User: My target is a PRD domain-containing protein from Bacillales: MLTEEMQERLSLLRDSSQIDKRTYDLVTSELNRLIEYEIIDLEHEQIGSFTNHLAIAAERINKQQPLESTTSEIEDVIHGNPVLYKESESVLEHCLYNEKAAGTRAEIGFVTLYLCMFTQS

My starting design is an 80-residue minibinder: NRRALERLARLLREAEEVLREAMRSPVSESERYVERLKRLQDEVLKVPVRGREGLLTWFYVYPAIEEYQFKIYAKEYAAQ

Predicted structure:
Amino acid sequence: MLTEEMQERLSLLRDSSQIDKRTYDLVTSELNRLIEYEIIDLEHEQIGSFTNHLAIAAERINKQQPLESTTSEIEDVIHGNPVLYKESESVLEHCLYNEKAAGTRAEIGFVTLYLCMFTQS
Amino acid sequence: NRRALERLARLLREAEEVLREAMRSPVSESERYVERLKRLQDEVLKVPVRGREGLLTWFYVYPAIEEYQFKIYAKEYAAQ
């Protein structure tokens, strides 16, 4: 179950037209899956930021406007965490309704950075 | 790399100023402030950082600017 904070953030993004309903529904579903499998940490101070980022990133990708540029640090995270990178690709894929849309290395790497934070303590 | 960290700090301070101005401005101006924050966020993407300190600082700054955009959206929505 999403926290109240997570739900409020998603609802506000939808109601302010920053994400469309399809993105809202898919991201809500994926966040619930991530909670069920304990992939994300609901007590982490960045859980709200992750909620916003995933929703906004999914919307960008669904509209075929993904971020393209990585940094050397994002590249280091990707290279050090190939399994988590592939999991992050799946996370974003679960949020896509547009068959022409695909996450870029930059978008997937950003999600990887977030998931790394949740799996380390 | 001291220069990259200083640039990130400046970008964050600029974003904080943009947020403060947005909070004192009519909601009709919110789109312009969000656009300024998005440009600052794009500048963060261009800062080359190295090492754990660089990564942690970069990851502090980028999401903070994204959070500021969310706060402006929240203000705009509440005014409806």
């Amino acid at each position: 179950m999403l926290t109240e904070e997570m739900q409020e953030r998603l609802s506000l993004l939808r109601d302010s037209s920053q994400i469309d309903k399809r993105t809202y529904d898919l991201v809500t579903s994926e966040l619930n899956r991530l909670i069920e499998y304990e992939i994300i940490d609901l007590e982490h101070e960045q859980i709200g930021s992750f909620t916003n980022h995933l929703a906004i990133a999914a919307e960008r990708i669904n509209k075929q406007q993904p971020l393209e540029s990585t940094t050397s640090e994002i590249e280091d995270v990707i290279h050090g965490n190939p399994v988590l990178y592939k999991e992050s690709e799946s996370v974003l894929e679960h949020c896509l309704y547009n068959e022409k849309a695909a996450g870029t290395r930059a978008e997937i790497g950003f999600v990887t950075l977030y998931l790394c934070m949740f799996t380390q303590s | 790399n001291r220069r990259a960290l200083e640039r990130l700090a400046r970008l964050l301070r600029e974003a904080e100023e943009v947020l403060r101005e947005a909070m004192r401005s009519p909601v009709s101006e919110s789109e312009r402030y969000v656009e300024r924050l998005k440009r600052l966020q794009d500048e963060v993407l261009k800062v080359p950082v190295r090492g754990r300190e660089g990564l942690l600082t970069w990851f502090y700054v980028y999401p903070a600017i994204e959070e500021y955009q969310f706060k402006i959206y929240a203000k705009e929505y509440a005014a409806q």

How does it sit on the target?

Model: All structures and binding effects here are computed, not measured. The binder lays its third helix along the target. At one end, its Leu55, Trp58, Phe59 and Tyr62 cover a largely hydrophobic patch around target Phe110 and Leu113. Midway, binder Glu66 hydrogen-bonds to target His53, and binder Glu67 forms a salt bridge with target Arg9. Farther along, binder Phe70, Tyr73, Ala74 and Tyr77 meet the surface around target Leu12 and Gln18.

User: Suppose the binder gets W58F. Is that an upgrade?

Model: No, it is predicted to be a wash, so Trp58 stays. In helix 3, tryptophan rests against target Ile74, Phe110 and Leu113. Phenylalanine keeps Phe110 and trades the others for Thr71, which suggests a smaller aromatic ring can serve here.

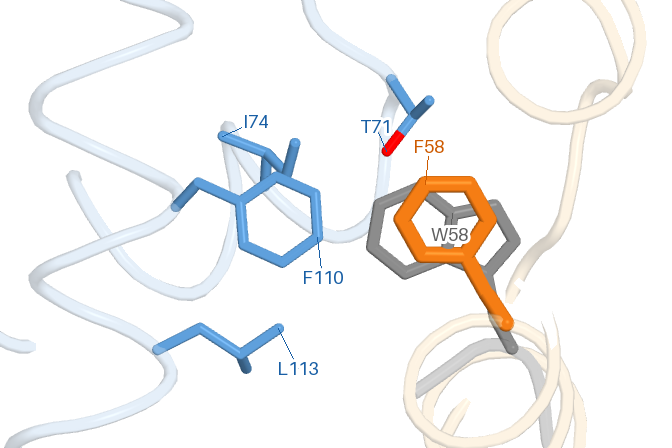
W58F near target Thr71, Ile74, Phe110 and Leu113, with the old side chain gray, the new one orange and target residues blue. Here and below, any dashes link polar atoms that lie close in one sampled model; some don't hold up in repeat predictions, and the text doesn't count them.

User: Explain what Y73W does to binding.

Model: It enhances predicted binding and joins the parent sequence, the best design so far. Tyrosine in helix 3 hydrogen-bonds to target Gln18. Tryptophan loses that bond but still touches Gln18 and also reaches target Leu13 and Ile56. Covering those hydrophobic side chains probably outweighs the lost bond.

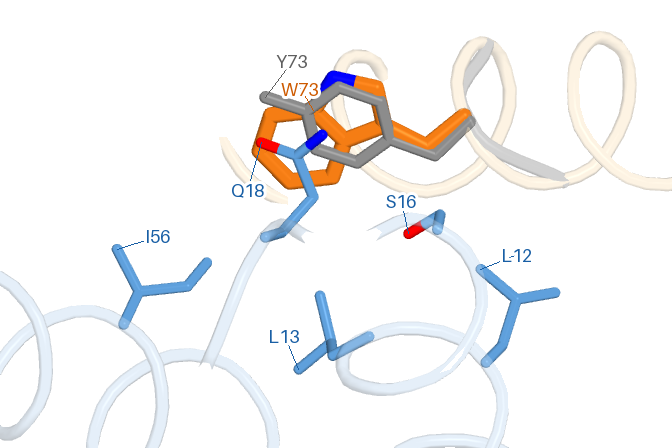
Y73W beside target Leu13, Gln18 and Ile56.

User: What verdict would you give F70Y?

Model: Favourable: computed binding rises sharply, and the mutation is kept. Either ring at this helix 3 position lies against target Arg9, Leu12, Leu13 and Asn52. Elsewhere, binder Leu45 gains target Leu67, and binder Trp58 gains target Thr71. A hydroxyl may suit the partly polar site, but the unchanged local contacts don't explain the gain.

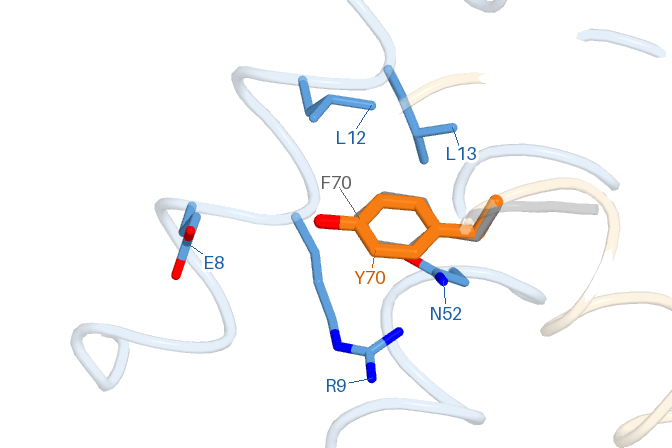
F70Y among target Arg9, Leu12, Leu13 and Asn52.

User: Characterise the effect of W73Y.

Model: Unfavourable: modelled binding suffers greatly, so Trp73 stays. Restoring tyrosine recovers the hydrogen bond to target Gln18 but gives up Leu13 and Ile56. Binder Gly51, Tyr70 and Ala74 lose contacts too. Again, the broader ring seems worth more than the bond.

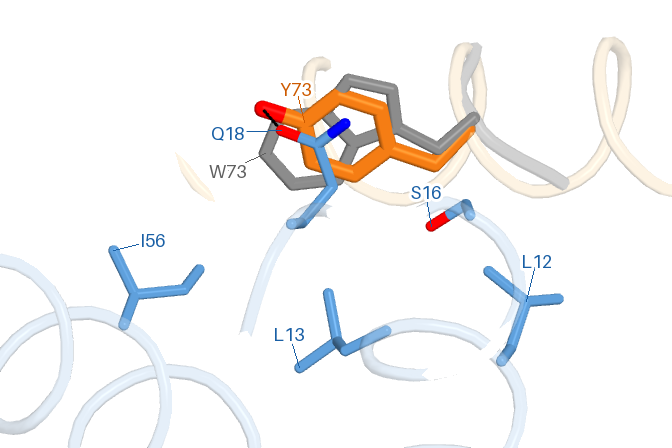
W73Y beside target Leu13, Gln18 and Ile56.

User: What's the likely effect of E31R?

Model: A large loss in predicted binding, so Glu31 stays. Neither side chain, in helix 2, makes lasting contact with the target, yet binder Leu45, Gly51 and Trp58 all lose interactions. The charge reversal may disturb the binder itself; no direct contact explains it.

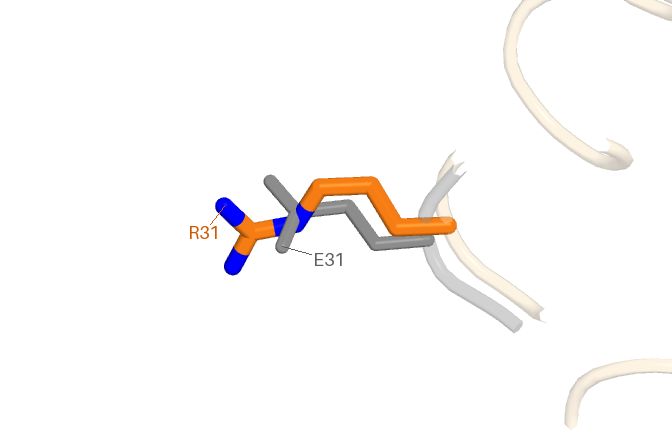
E31R, with no target residue close enough to show.

User: How does the G51Y variant compare with the parent sequence?

Model: It falls far short in predicted affinity and is dropped. The backbone of this loop glycine hydrogen-bonds to target Glu73, which tyrosine only grazes. Binder Leu55 gains target Val77, but binder Phe59 and Glu66 lose contacts. Glycine may permit a loop shape that a bulky residue cannot adopt.

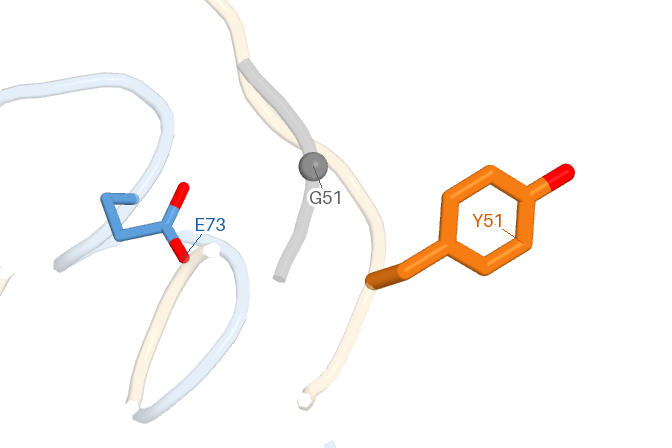
G51Y beside target Glu73.

User: Would swapping in Y70T be an upgrade?

Model: No, it is a steep predicted downgrade, and Tyr70 stays. Tyrosine spans target Arg9, Leu12, Leu13 and Asn52, whereas the threonine variant cannot be placed reliably. Threonine is plausibly too short to fill the site, though its contacts are unknown.

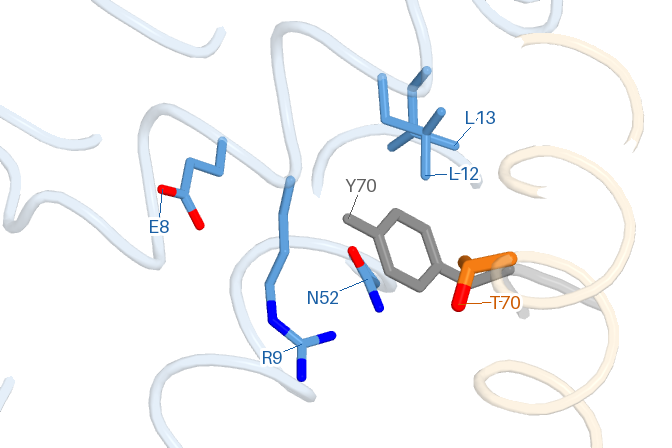
Y70T with target Arg9, Leu12, Leu13 and Asn52.

User: What does F59L do to binding?

Model: It impairs computed binding and is not kept. Phenylalanine in helix 3 contacts target Phe110, Leu113, Tyr114 and Met117, while leucine holds only Leu113 and Met117. Losing the aromatic partners is the likely cost.

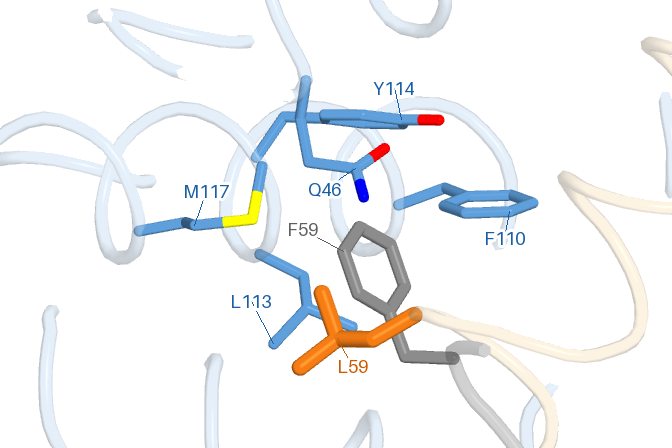
F59L near target Phe110, Leu113, Tyr114 and Met117.

User: What is your verdict on L45Q?

Model: Unfavourable: expected binding drops steeply, so Leu45 stays. From helix 2, leucine nestles against target Leu67. Glutamine merely brushes target Leu67, Ser69 and Thr71, and binder Trp58 loses target Thr71. A polar amide appears to be a poor substitute in this hydrophobic pairing.

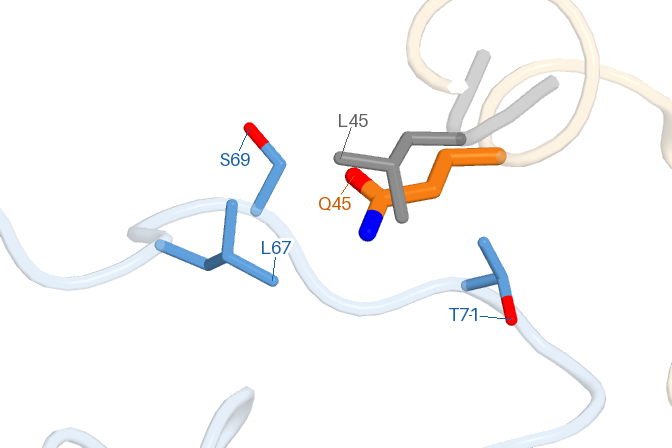
L45Q near target Leu67, Ser69 and Thr71.

User: How would you characterise R52K?

Model: Unfavourable: predicted binding suffers, and Arg52 stays. Arginine, early in helix 3, only skims target Gln120, and lysine has no lasting partner. Contacts with target Leu67 and Thr71 are lost elsewhere. Since the charge is conserved, arginine's shape may matter, but the local contacts explain little.

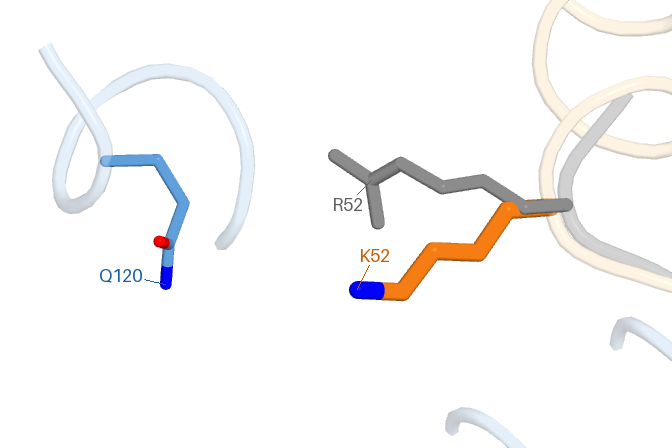
R52K near target Gln120.

User: What is Y70Q likely to do?

Model: A large loss in binding is predicted, so Tyr70 remains. The ring's fit around target Arg9 and Leu12 gives way to a model too uncertain for reading contacts. Taken with threonine, this suggests that polarity cannot replace an aromatic ring here.

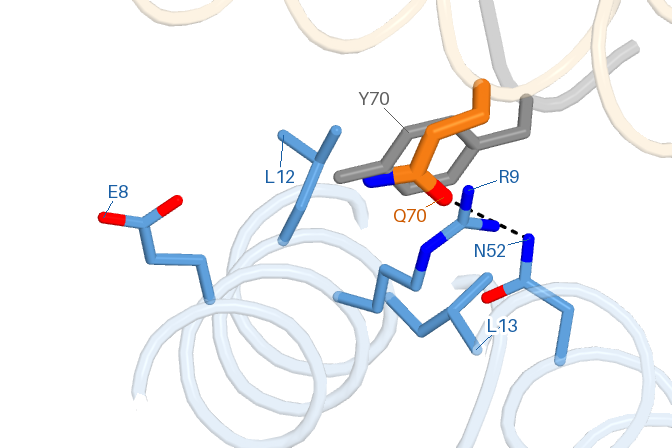
Y70Q with target Arg9, Leu12, Leu13 and Asn52.

User: How does F59Y measure up against the parent sequence?

Model: It falls short in modelled affinity, so Phe59 stays. Tyrosine hydrogen-bonds to the backbone of target Leu113 but, like leucine, loses target Phe110 and Tyr114. Binder Trp58 gains a hydrogen bond to target Thr71, while binder Gly51 and Leu55 lose interactions. The new bonds apparently don't repay the lost packing.

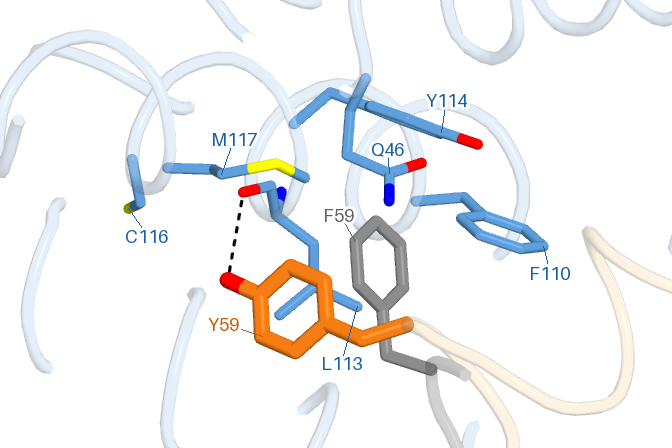
F59Y near target Phe110, Leu113, Tyr114 and Met117.

User: Suppose E66L goes in. Is that an upgrade?

Model: No, it is a major computed downgrade, and Glu66 stays. Glutamate, midway along helix 3, hydrogen-bonds to target His53 and touches Ile56. Leucine meets target Asn52 and His53 but cannot form that bond. Binder Tyr62 bonds to target His53 instead, yet binder Trp58, Phe59 and Tyr70 lose contacts, so glutamate may help seat the whole helix.

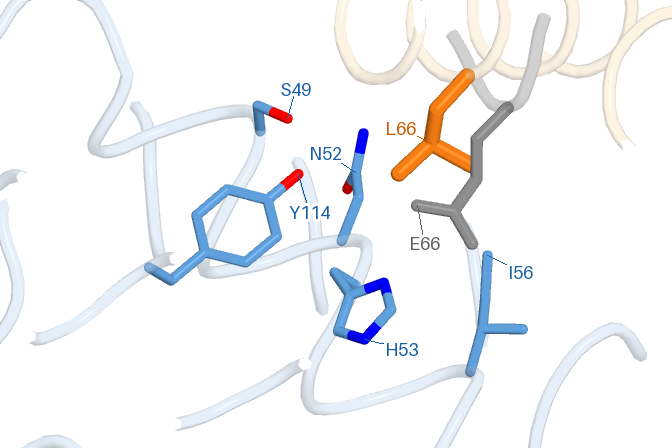
E66L beside target Asn52, His53 and Ile56.

User: Explain the effect of V47H.

Model: It severely impairs predicted binding and is discarded. This loop valine only grazes target Thr71, and the histidine variant has no trustworthy placement. A larger, more polar residue might distort the loop, but the contacts don't settle it.

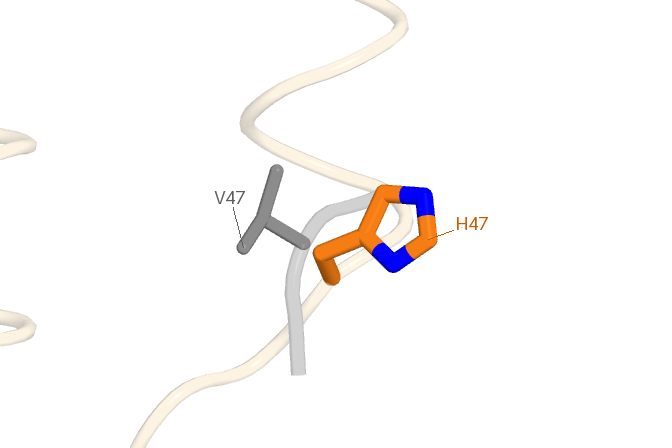
V47H laid onto the earlier design's pose, with no target residue close enough to show.

User: What verdict does P63M get?

Model: Favourable: predicted binding goes up, and Met63 joins the parent sequence. Proline in helix 3 scarcely reaches target Ser49 and Tyr114, whereas methionine settles against target Gln46 and Tyr114. Binder Leu45 gains target Phe110 and binder Trp58 gains target Thr70, though binder Phe59 and Tyr70 lose some contact. Longer reach and a more regular helix without proline could both contribute.

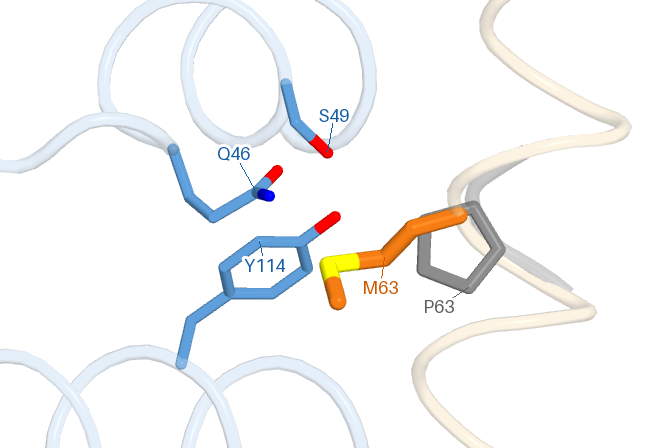
P63M near target Gln46, Ser49 and Tyr114.

User: Characterise the effect of P48E.

Model: Neutral: computed binding is about the same, so Pro48 stays. The loop proline has no lasting target contact, while glutamate hydrogen-bonds to target Thr71 and Ser72, including the latter's backbone. Binder Val49 loses target Thr71. That loss, or competition from water, may cancel the benefit.

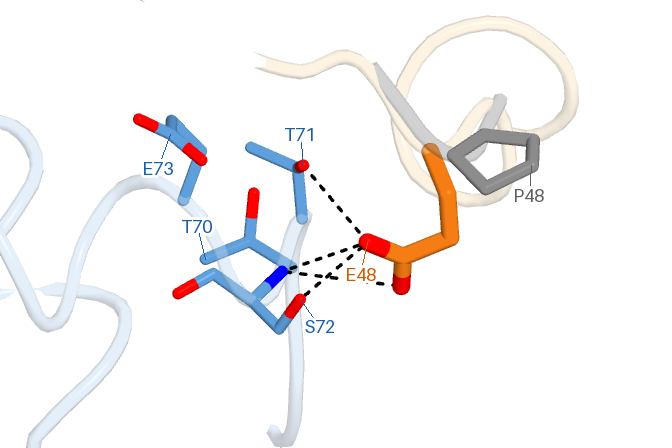
P48E beside target Thr71 and Ser72.

User: Which design comes out best overall?

Model: The one carrying P63M, F70Y and Y73W. It is predicted to bind far better than the start, with a confidently modelled interface.

Its sequence is: NRRALERLARLLREAEEVLREAMRSPVSESERYVERLKRLQDEVLKVPVRGREGLLTWFYVYMAIEEYQYKIWAKEYAAQ

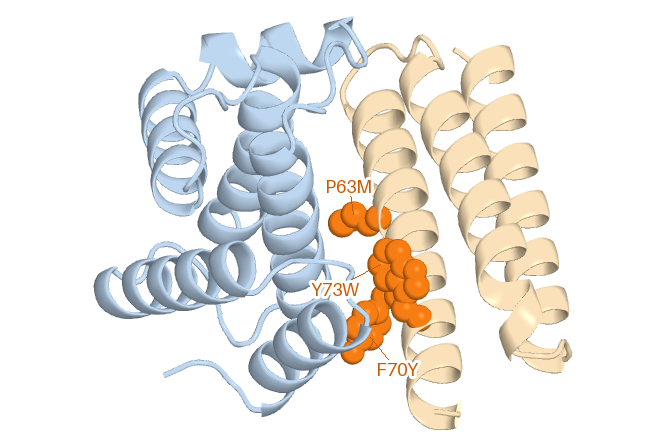
The final complex, target pale blue and binder pale orange, with the side chains from P63M, F70Y and Y73W as orange spheres.

User: What does this target want from a binder?

Model: The predictions favour a helix with aromatic groups at both ends. Near target Arg9, Leu12 and Leu13, they prefer binder Tyr70 and the broad ring of Trp73. Around target Phe110 and Tyr114, they prefer binder Phe59, Met63 and a ring at position 58, where tryptophan and phenylalanine both serve. In between, they favour binder Glu66 bonding to target His53; binder Glu67 pairs with target Arg9, though no variant tests it. Outside that helix, they favour the binder's hydrophobic Leu45 against target Leu67, and its Gly51 beside target Glu73.

They argue against small or flexible polar residues at binder position 70, leucine or tyrosine at 59, leucine at 66, glutamine at 45 and bulk at 51. Binder Glu31, Val47 and Arg52 deserve caution despite having little or no target contact. Above all, they discourage trading hydrophobic packing for an extra hydrogen bond.